The surface this binder covers is made mostly of β-strands, with a little loop alongside, on a Cupin 2 conserved barrel domain-containing protein from Chloroflexota. The binder is a nanobody of 121 residues. All structures and binding outcomes here are computed, not measured.

Target sequence: MYDKASSELMIDNNDVRIMIWSFEANQSTGLHKHEYDYVVVPCKTGQLNIITENENMTSDLIIHQPYHRKKGVEHEVVNNGDSFMQFIEIEIKS

Starting nanobody: QVQLVESGGALVQPGGSLRLSCAASGFTFSIGVMRWYRQAPGKEREWVAGIGAFGSDIKYEDSVKGRFTISRDDARNTVYLQMNSLKPEDTAVYYCAKVVMRGYDYEYGYWGQGTQVTVSS

Numbering runs sequentially along each chain, not by an antibody scheme. Target residues are always identified as such, and all others belong to the binder. Each trial mutates the parent sequence, meaning the best design so far, and is compared with it.

Q: What is the call on A53→V + D57→N + Y104→Q: keep, cut, or indifferent?

A: Cut; predicted binding worsens greatly. In the parent sequence, A53 in CDR2 pairs its backbone with target M10, and D57 hydrogen-bonds to target D12 and N13. Y104 in CDR3 lies against target M19 and W21 and hydrogen-bonds to target R17, H32 and E89. Glutamine lacks its broad ring, but the variant cannot be placed reliably, and no single mutation can be blamed.

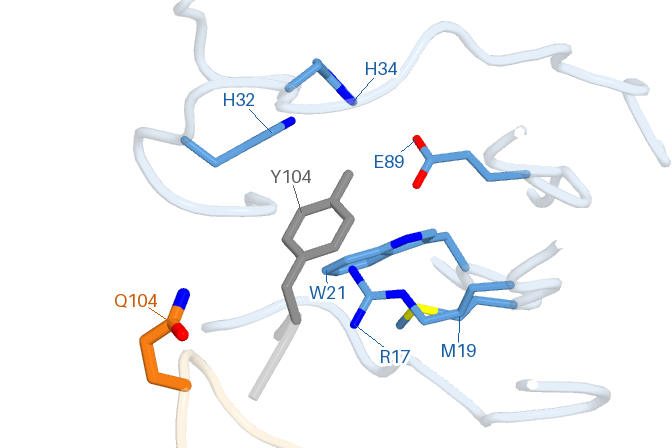
Y104→Q overlaid on the parent pose near target M19, W21, H32 and E89, with the old side chain gray, the new orange and target residues blue. The close-ups each come from a single predicted structure, whose polar contacts are dashed; some don't hold up in repeat predictions, and the text doesn't count them.

Q: Does the F54→D variant bind more tightly than the parent sequence?

A: No, it is predicted to bind far less tightly. F54 in CDR2 only grazes target M10, yet with aspartate no convincing complex emerges. A charge may be costly beside this nonpolar side chain.

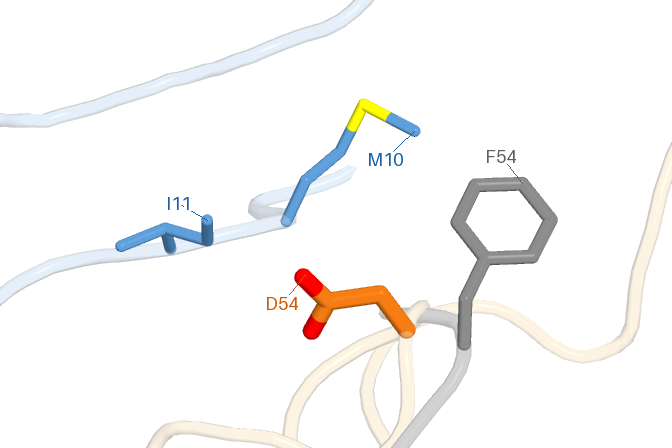
F54→D beside target M10 and I11.

Q: Does V33→A + D57→L + Y106→F make the association less stable?

A: Yes, much less stable in the model. V33 in CDR1 rests on target L9 and M10, and Y106 in CDR3 on target L9. Alanine offers less packing surface, and leucine cannot make D57's side-chain hydrogen bonds. Either could matter, but the new contacts are too uncertain to read.

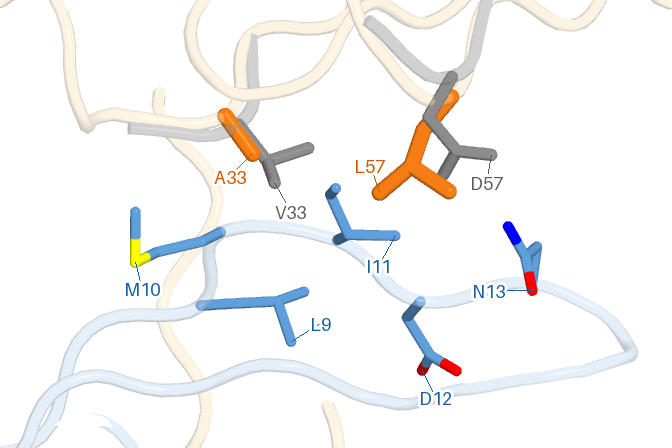
D57→L and V33→A overlaid on the parent pose along target L9 to N13.

Q: Say we engineer in I31→Y + V33→I + V99→T. Gain, loss, or no real change?

A: A predicted gain, and this becomes the parent sequence. In CDR1, position 31 keeps target E8 and trades target M10 for I20. I33 forms a backbone hydrogen bond with target L9 and extends its packing to target I11 and D12. T99 in CDR3 meets target L9 as valine does.

Elsewhere, F54 settles on target M10 and Y106 bonds to target R17, while D57 stops packing against target N13 and K59 loses its bond to target D12. Fuller coverage of the strand plausibly helps, though no mutation is isolated.

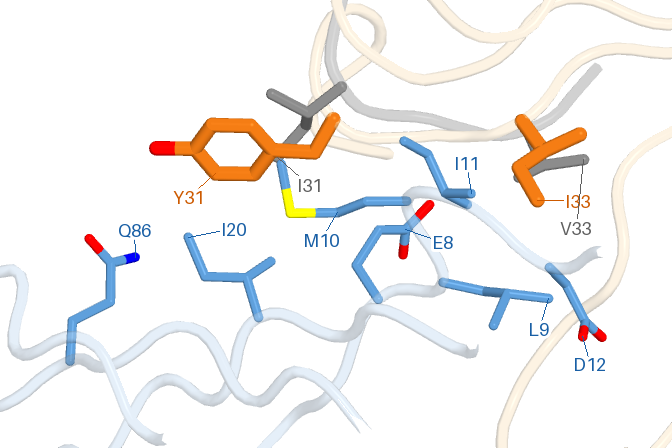
V33→I and I31→Y with target E8 to D12 and I20.

Q: How does A53→G affect complex formation?

A: Complex formation is predicted to be strongly disfavoured. The backbone hydrogen bond to target M10 survives, but the packing against it goes, and Y104 loses contact with target R17 and M19. Alanine's methyl group probably both fills space and steadies CDR2.

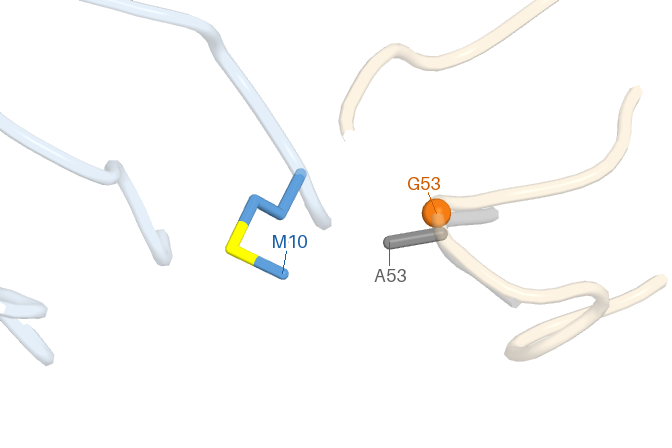
A53→G beside target M10.

Q: Keep, cut, or indifferent on T28→N + Y106→K?

A: Indifferent; predicted binding is about level, so the parent sequence stays. Position 28 in CDR1 skims target E8 either way. K106 replaces tyrosine's packing on target L9 and hydrogen bonds to target D12 and R17 with a salt bridge to target D12, apparently at little net cost.

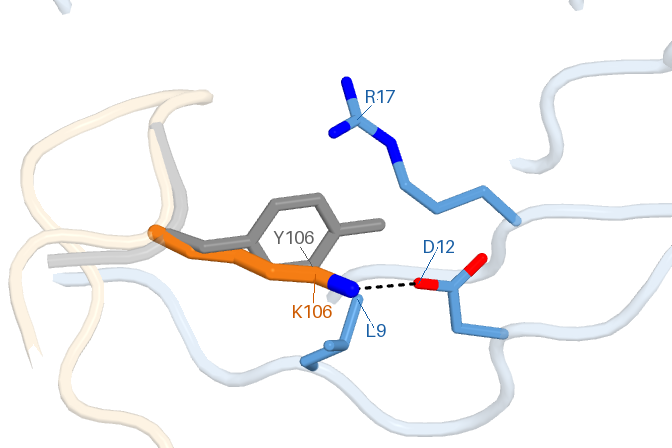
Y106→K with target L9, D12 and R17.

Q: Does S56→Y + D57→Y + G103→Y give tighter binding than the parent sequence?

A: No, modelled binding is far weaker. Beforehand, S56 in CDR2 brushes target I11, D57 contacts target I11 and N13, and the backbone of G103 in CDR3 hydrogen-bonds to target S7. The bulky rings may crowd these sites, though there is no dependable structure to confirm it.

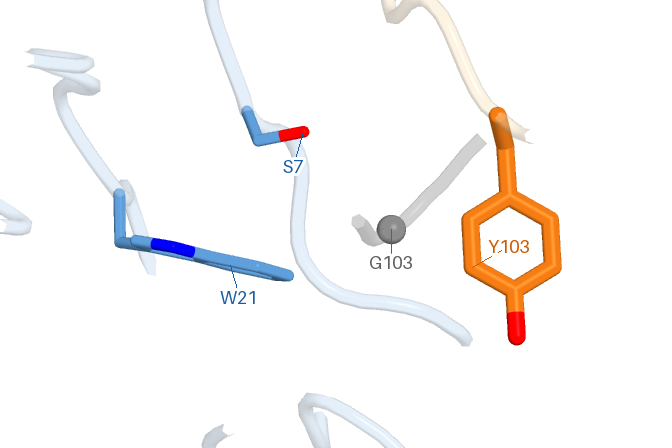
G103→Y overlaid on the parent pose near target S7 and W21.

Q: Does T99→P + G109→D destabilise the association?

A: No, it is predicted to become more stable, and both CDR3 mutations are carried forward. Position 99 still lies against target L9, position 109 has no lasting contact either way, and Y106 loses its bonds to target D12 and R17. The contacts do not explain the gain; stiffening of the loop by proline is one possibility.

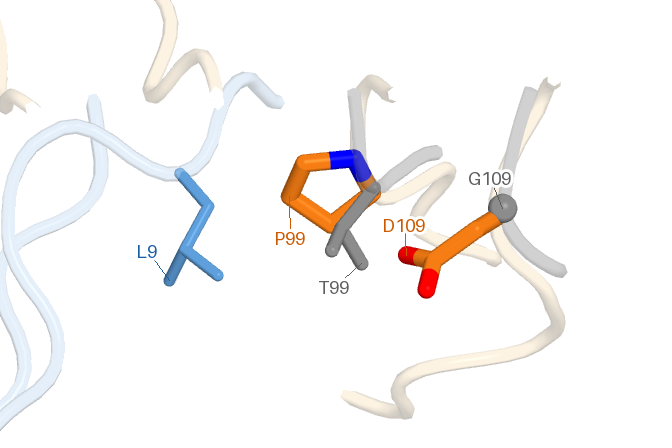
T99→P and G109→D with target L9.

Q: Suppose we introduce Y31→I + I33→V + R102→K. Gain, loss, or no real change?

A: A computed loss. Position 31 shifts from target I20 to E8, and V33 keeps its backbone bond but no longer reaches target I11. Position 102 in CDR3 makes no steady contact in either form. F54 and P99 lose their packing, although D57 gains some on target N13. The smaller CDR1 side chains are the likelier cause.

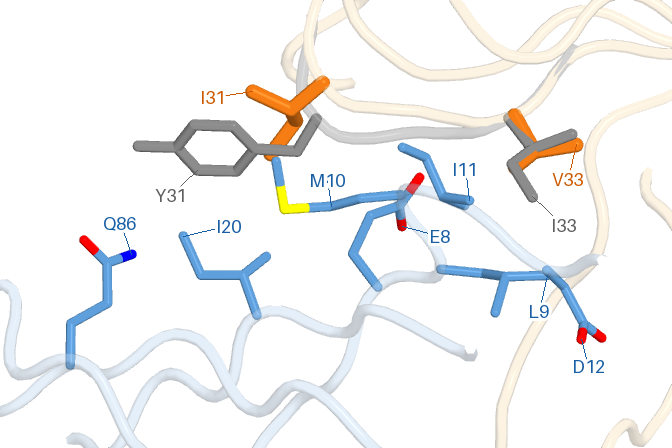
I33→V and Y31→I with target E8 to D12 and I20.

Q: What does Y31→I + I33→A do to complex formation?

A: It is predicted to be disfavoured. Again position 31 exchanges target I20 for E8, and D57 gains packing on target N13. A33 retains the backbone bond to target L9 but gives up all packing on target L9, M10 and I11. This suggests that side-chain coverage matters here, without separating the two positions.

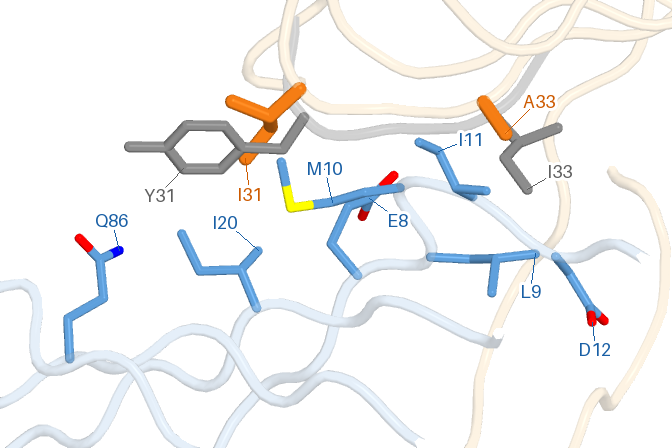
I33→A and Y31→I with target E8 to D12 and I20.

Q: What is the call on Y106→P: keep, cut, or indifferent?

A: Indifferent; modelled binding is flat, and proline is not adopted. Y106 has no persistent contact in this parent sequence, and proline only skims target R17, so there seems little to lose. Y104 drops its hydrogen bond to target H32 without evident penalty.

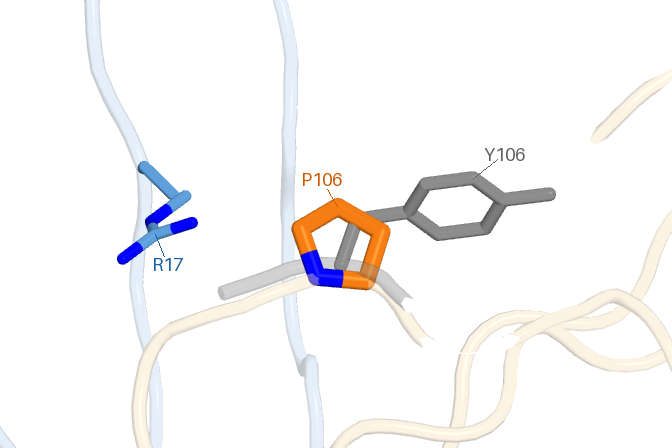
Y106→P near target R17.

Q: Does the D57→I + G103→A variant hold the target more tightly than the parent sequence?

A: No, far less tightly by prediction, with no trustworthy bound arrangement. Isoleucine has no polar group to replace D57's bond to target N13, and alanine may disturb the glycine backbone that bonds to target S7. Either or both could be responsible.

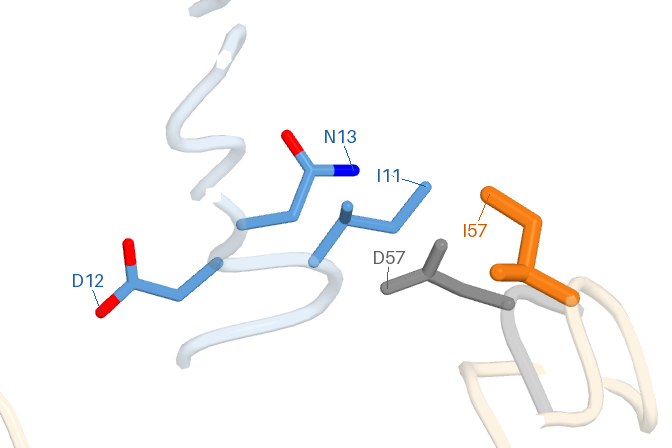
D57→I with target I11, D12 and N13.

Q: Does R35→H make the association less stable?

A: No, computed stability is about the same, and the parent sequence stays. Neither residue at this CDR1 position engages the target steadily, which probably explains the tolerance.

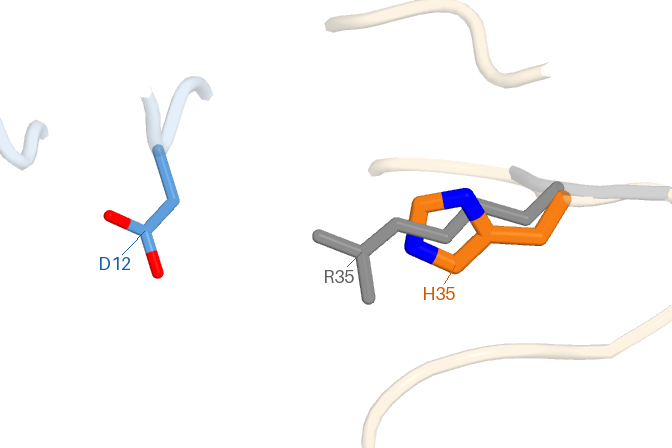
R35→H with target D12.

Q: Say we make Y31→L. Gain, loss, or no real change?

A: No real change is predicted, so tyrosine remains. Leucine rests against target I20 just as tyrosine does. Reaching that nonpolar side chain seems to matter more than having a ring or hydroxyl.

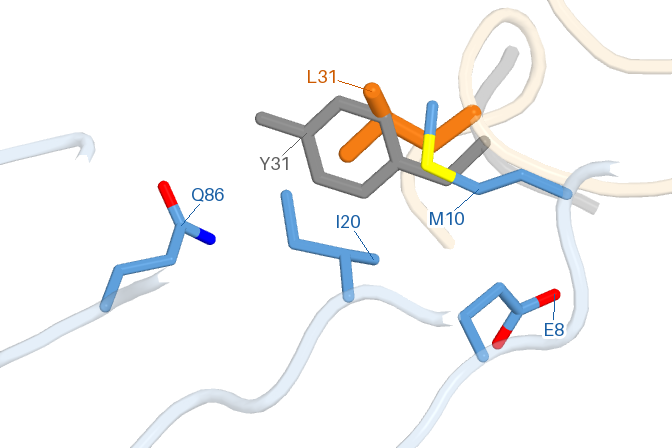
Y31→L with target E8, M10, I20 and Q86.

Q: What outcome do you expect for complex formation with G32→Y?

A: It is disfavoured in the model. Glycine in CDR1 lightly touches target E8 and L9. Tyrosine packs against target E8, but F54 comes away from target M10, so accommodating the ring may displace neighbouring CDR2.

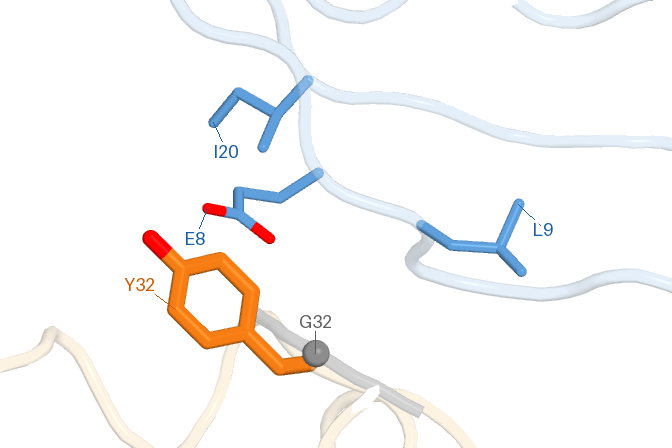
G32→Y with target E8, L9 and I20.

Q: Keep, cut, or indifferent on Y31→K + S56→A + D57→G?

A: Cut; expected binding falls sharply, and the variant finds no reliable placement. Lysine brings charge to the position that meets target I20, and glycine removes the side chain serving target I11 and N13. S56 has only a glancing contact with target I11 to lose. Their separate effects are unknown.

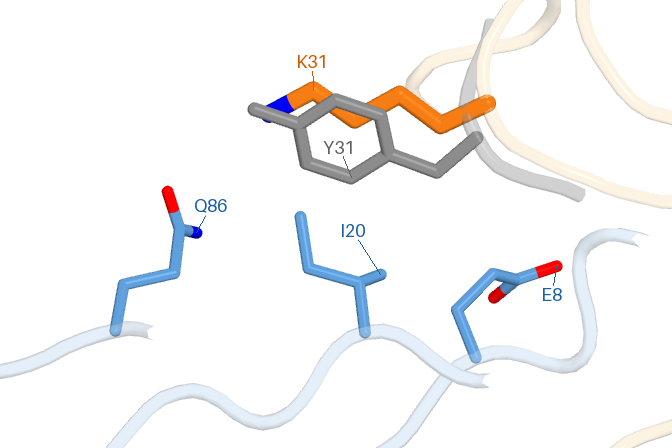
Y31→K with target E8, I20 and Q86.

Q: Does the G32→A variant bind more tightly than the parent sequence?

A: Yes, it is predicted to, and it becomes the parent sequence. A faint touch on target E8 turns into packing, with no contact lost elsewhere. Since tyrosine fares worse than glycine here, the space appears to suit a methyl group but not a ring.

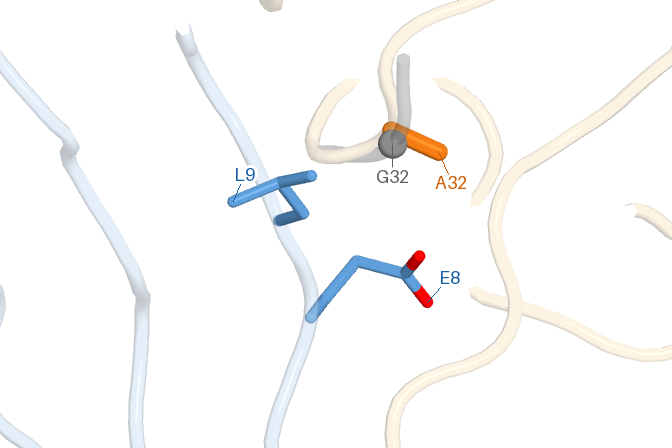
G32→A beside target E8 and L9.

Q: Does S56→I + M101→I destabilise the association?

A: Yes, predicted stability drops. I56 gains packing on target I11. In CDR3, I101 keeps target L9 and picks up target S7 and E8, but loses target M19. Methionine's longer reach may be worth more than the added contacts, though neither mutation is tested alone.

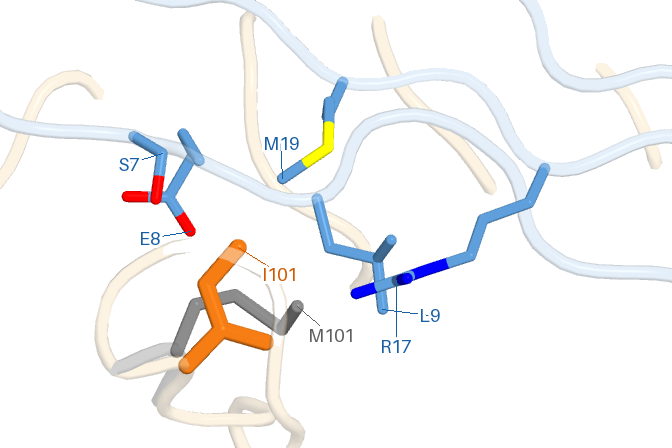
M101→I with target S7, E8, L9 and M19.

The best design overall carries I31→Y + G32→A + V33→I + V99→P + G109→D and is predicted to bind far better than the starting nanobody.

Final sequence: QVQLVESGGALVQPGGSLRLSCAASGFTFSYAIMRWYRQAPGKEREWVAGIGAFGSDIKYEDSVKGRFTISRDDARNTVYLQMNSLKPEDTAVYYCAKPVMRGYDYEYDYWGQGTQVTVSS

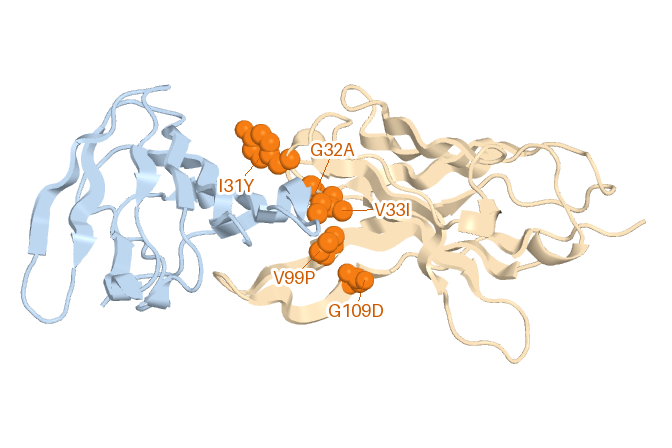
The final complex, with the target pale blue, the binder pale orange and side chains that differ from the start as orange spheres.

The predictions favour a binder that follows the target strand from S7 to D12, hydrogen-bonding to its backbone and covering its nonpolar side chains. I33 and A53 do both, at target L9 and M10 respectively. Around them, the preferred residues are tyrosine or leucine at 31 to reach target I20, a small alanine at 32, and phenylalanine at 54 against target M10. P99 lies on target L9 and is favoured together with D109.

The best model also keeps M101 spanning target L9 and M19, and the ring of Y104 among target M19, W21, H32 and E89. Polar links run from D57 to target N13, K59 to target D12, K98 to target E8 and the G103 backbone to target S7. Positions 28, 35 and 106 appear more forgiving.

The predictions argue against glycine at 53, aspartate at 54, a large ring at 32, and shrinking 31 and 33 together. Every variant that replaces D57, G103 or Y104 fares far worse, so these are best retained, although each is changed only alongside other mutations.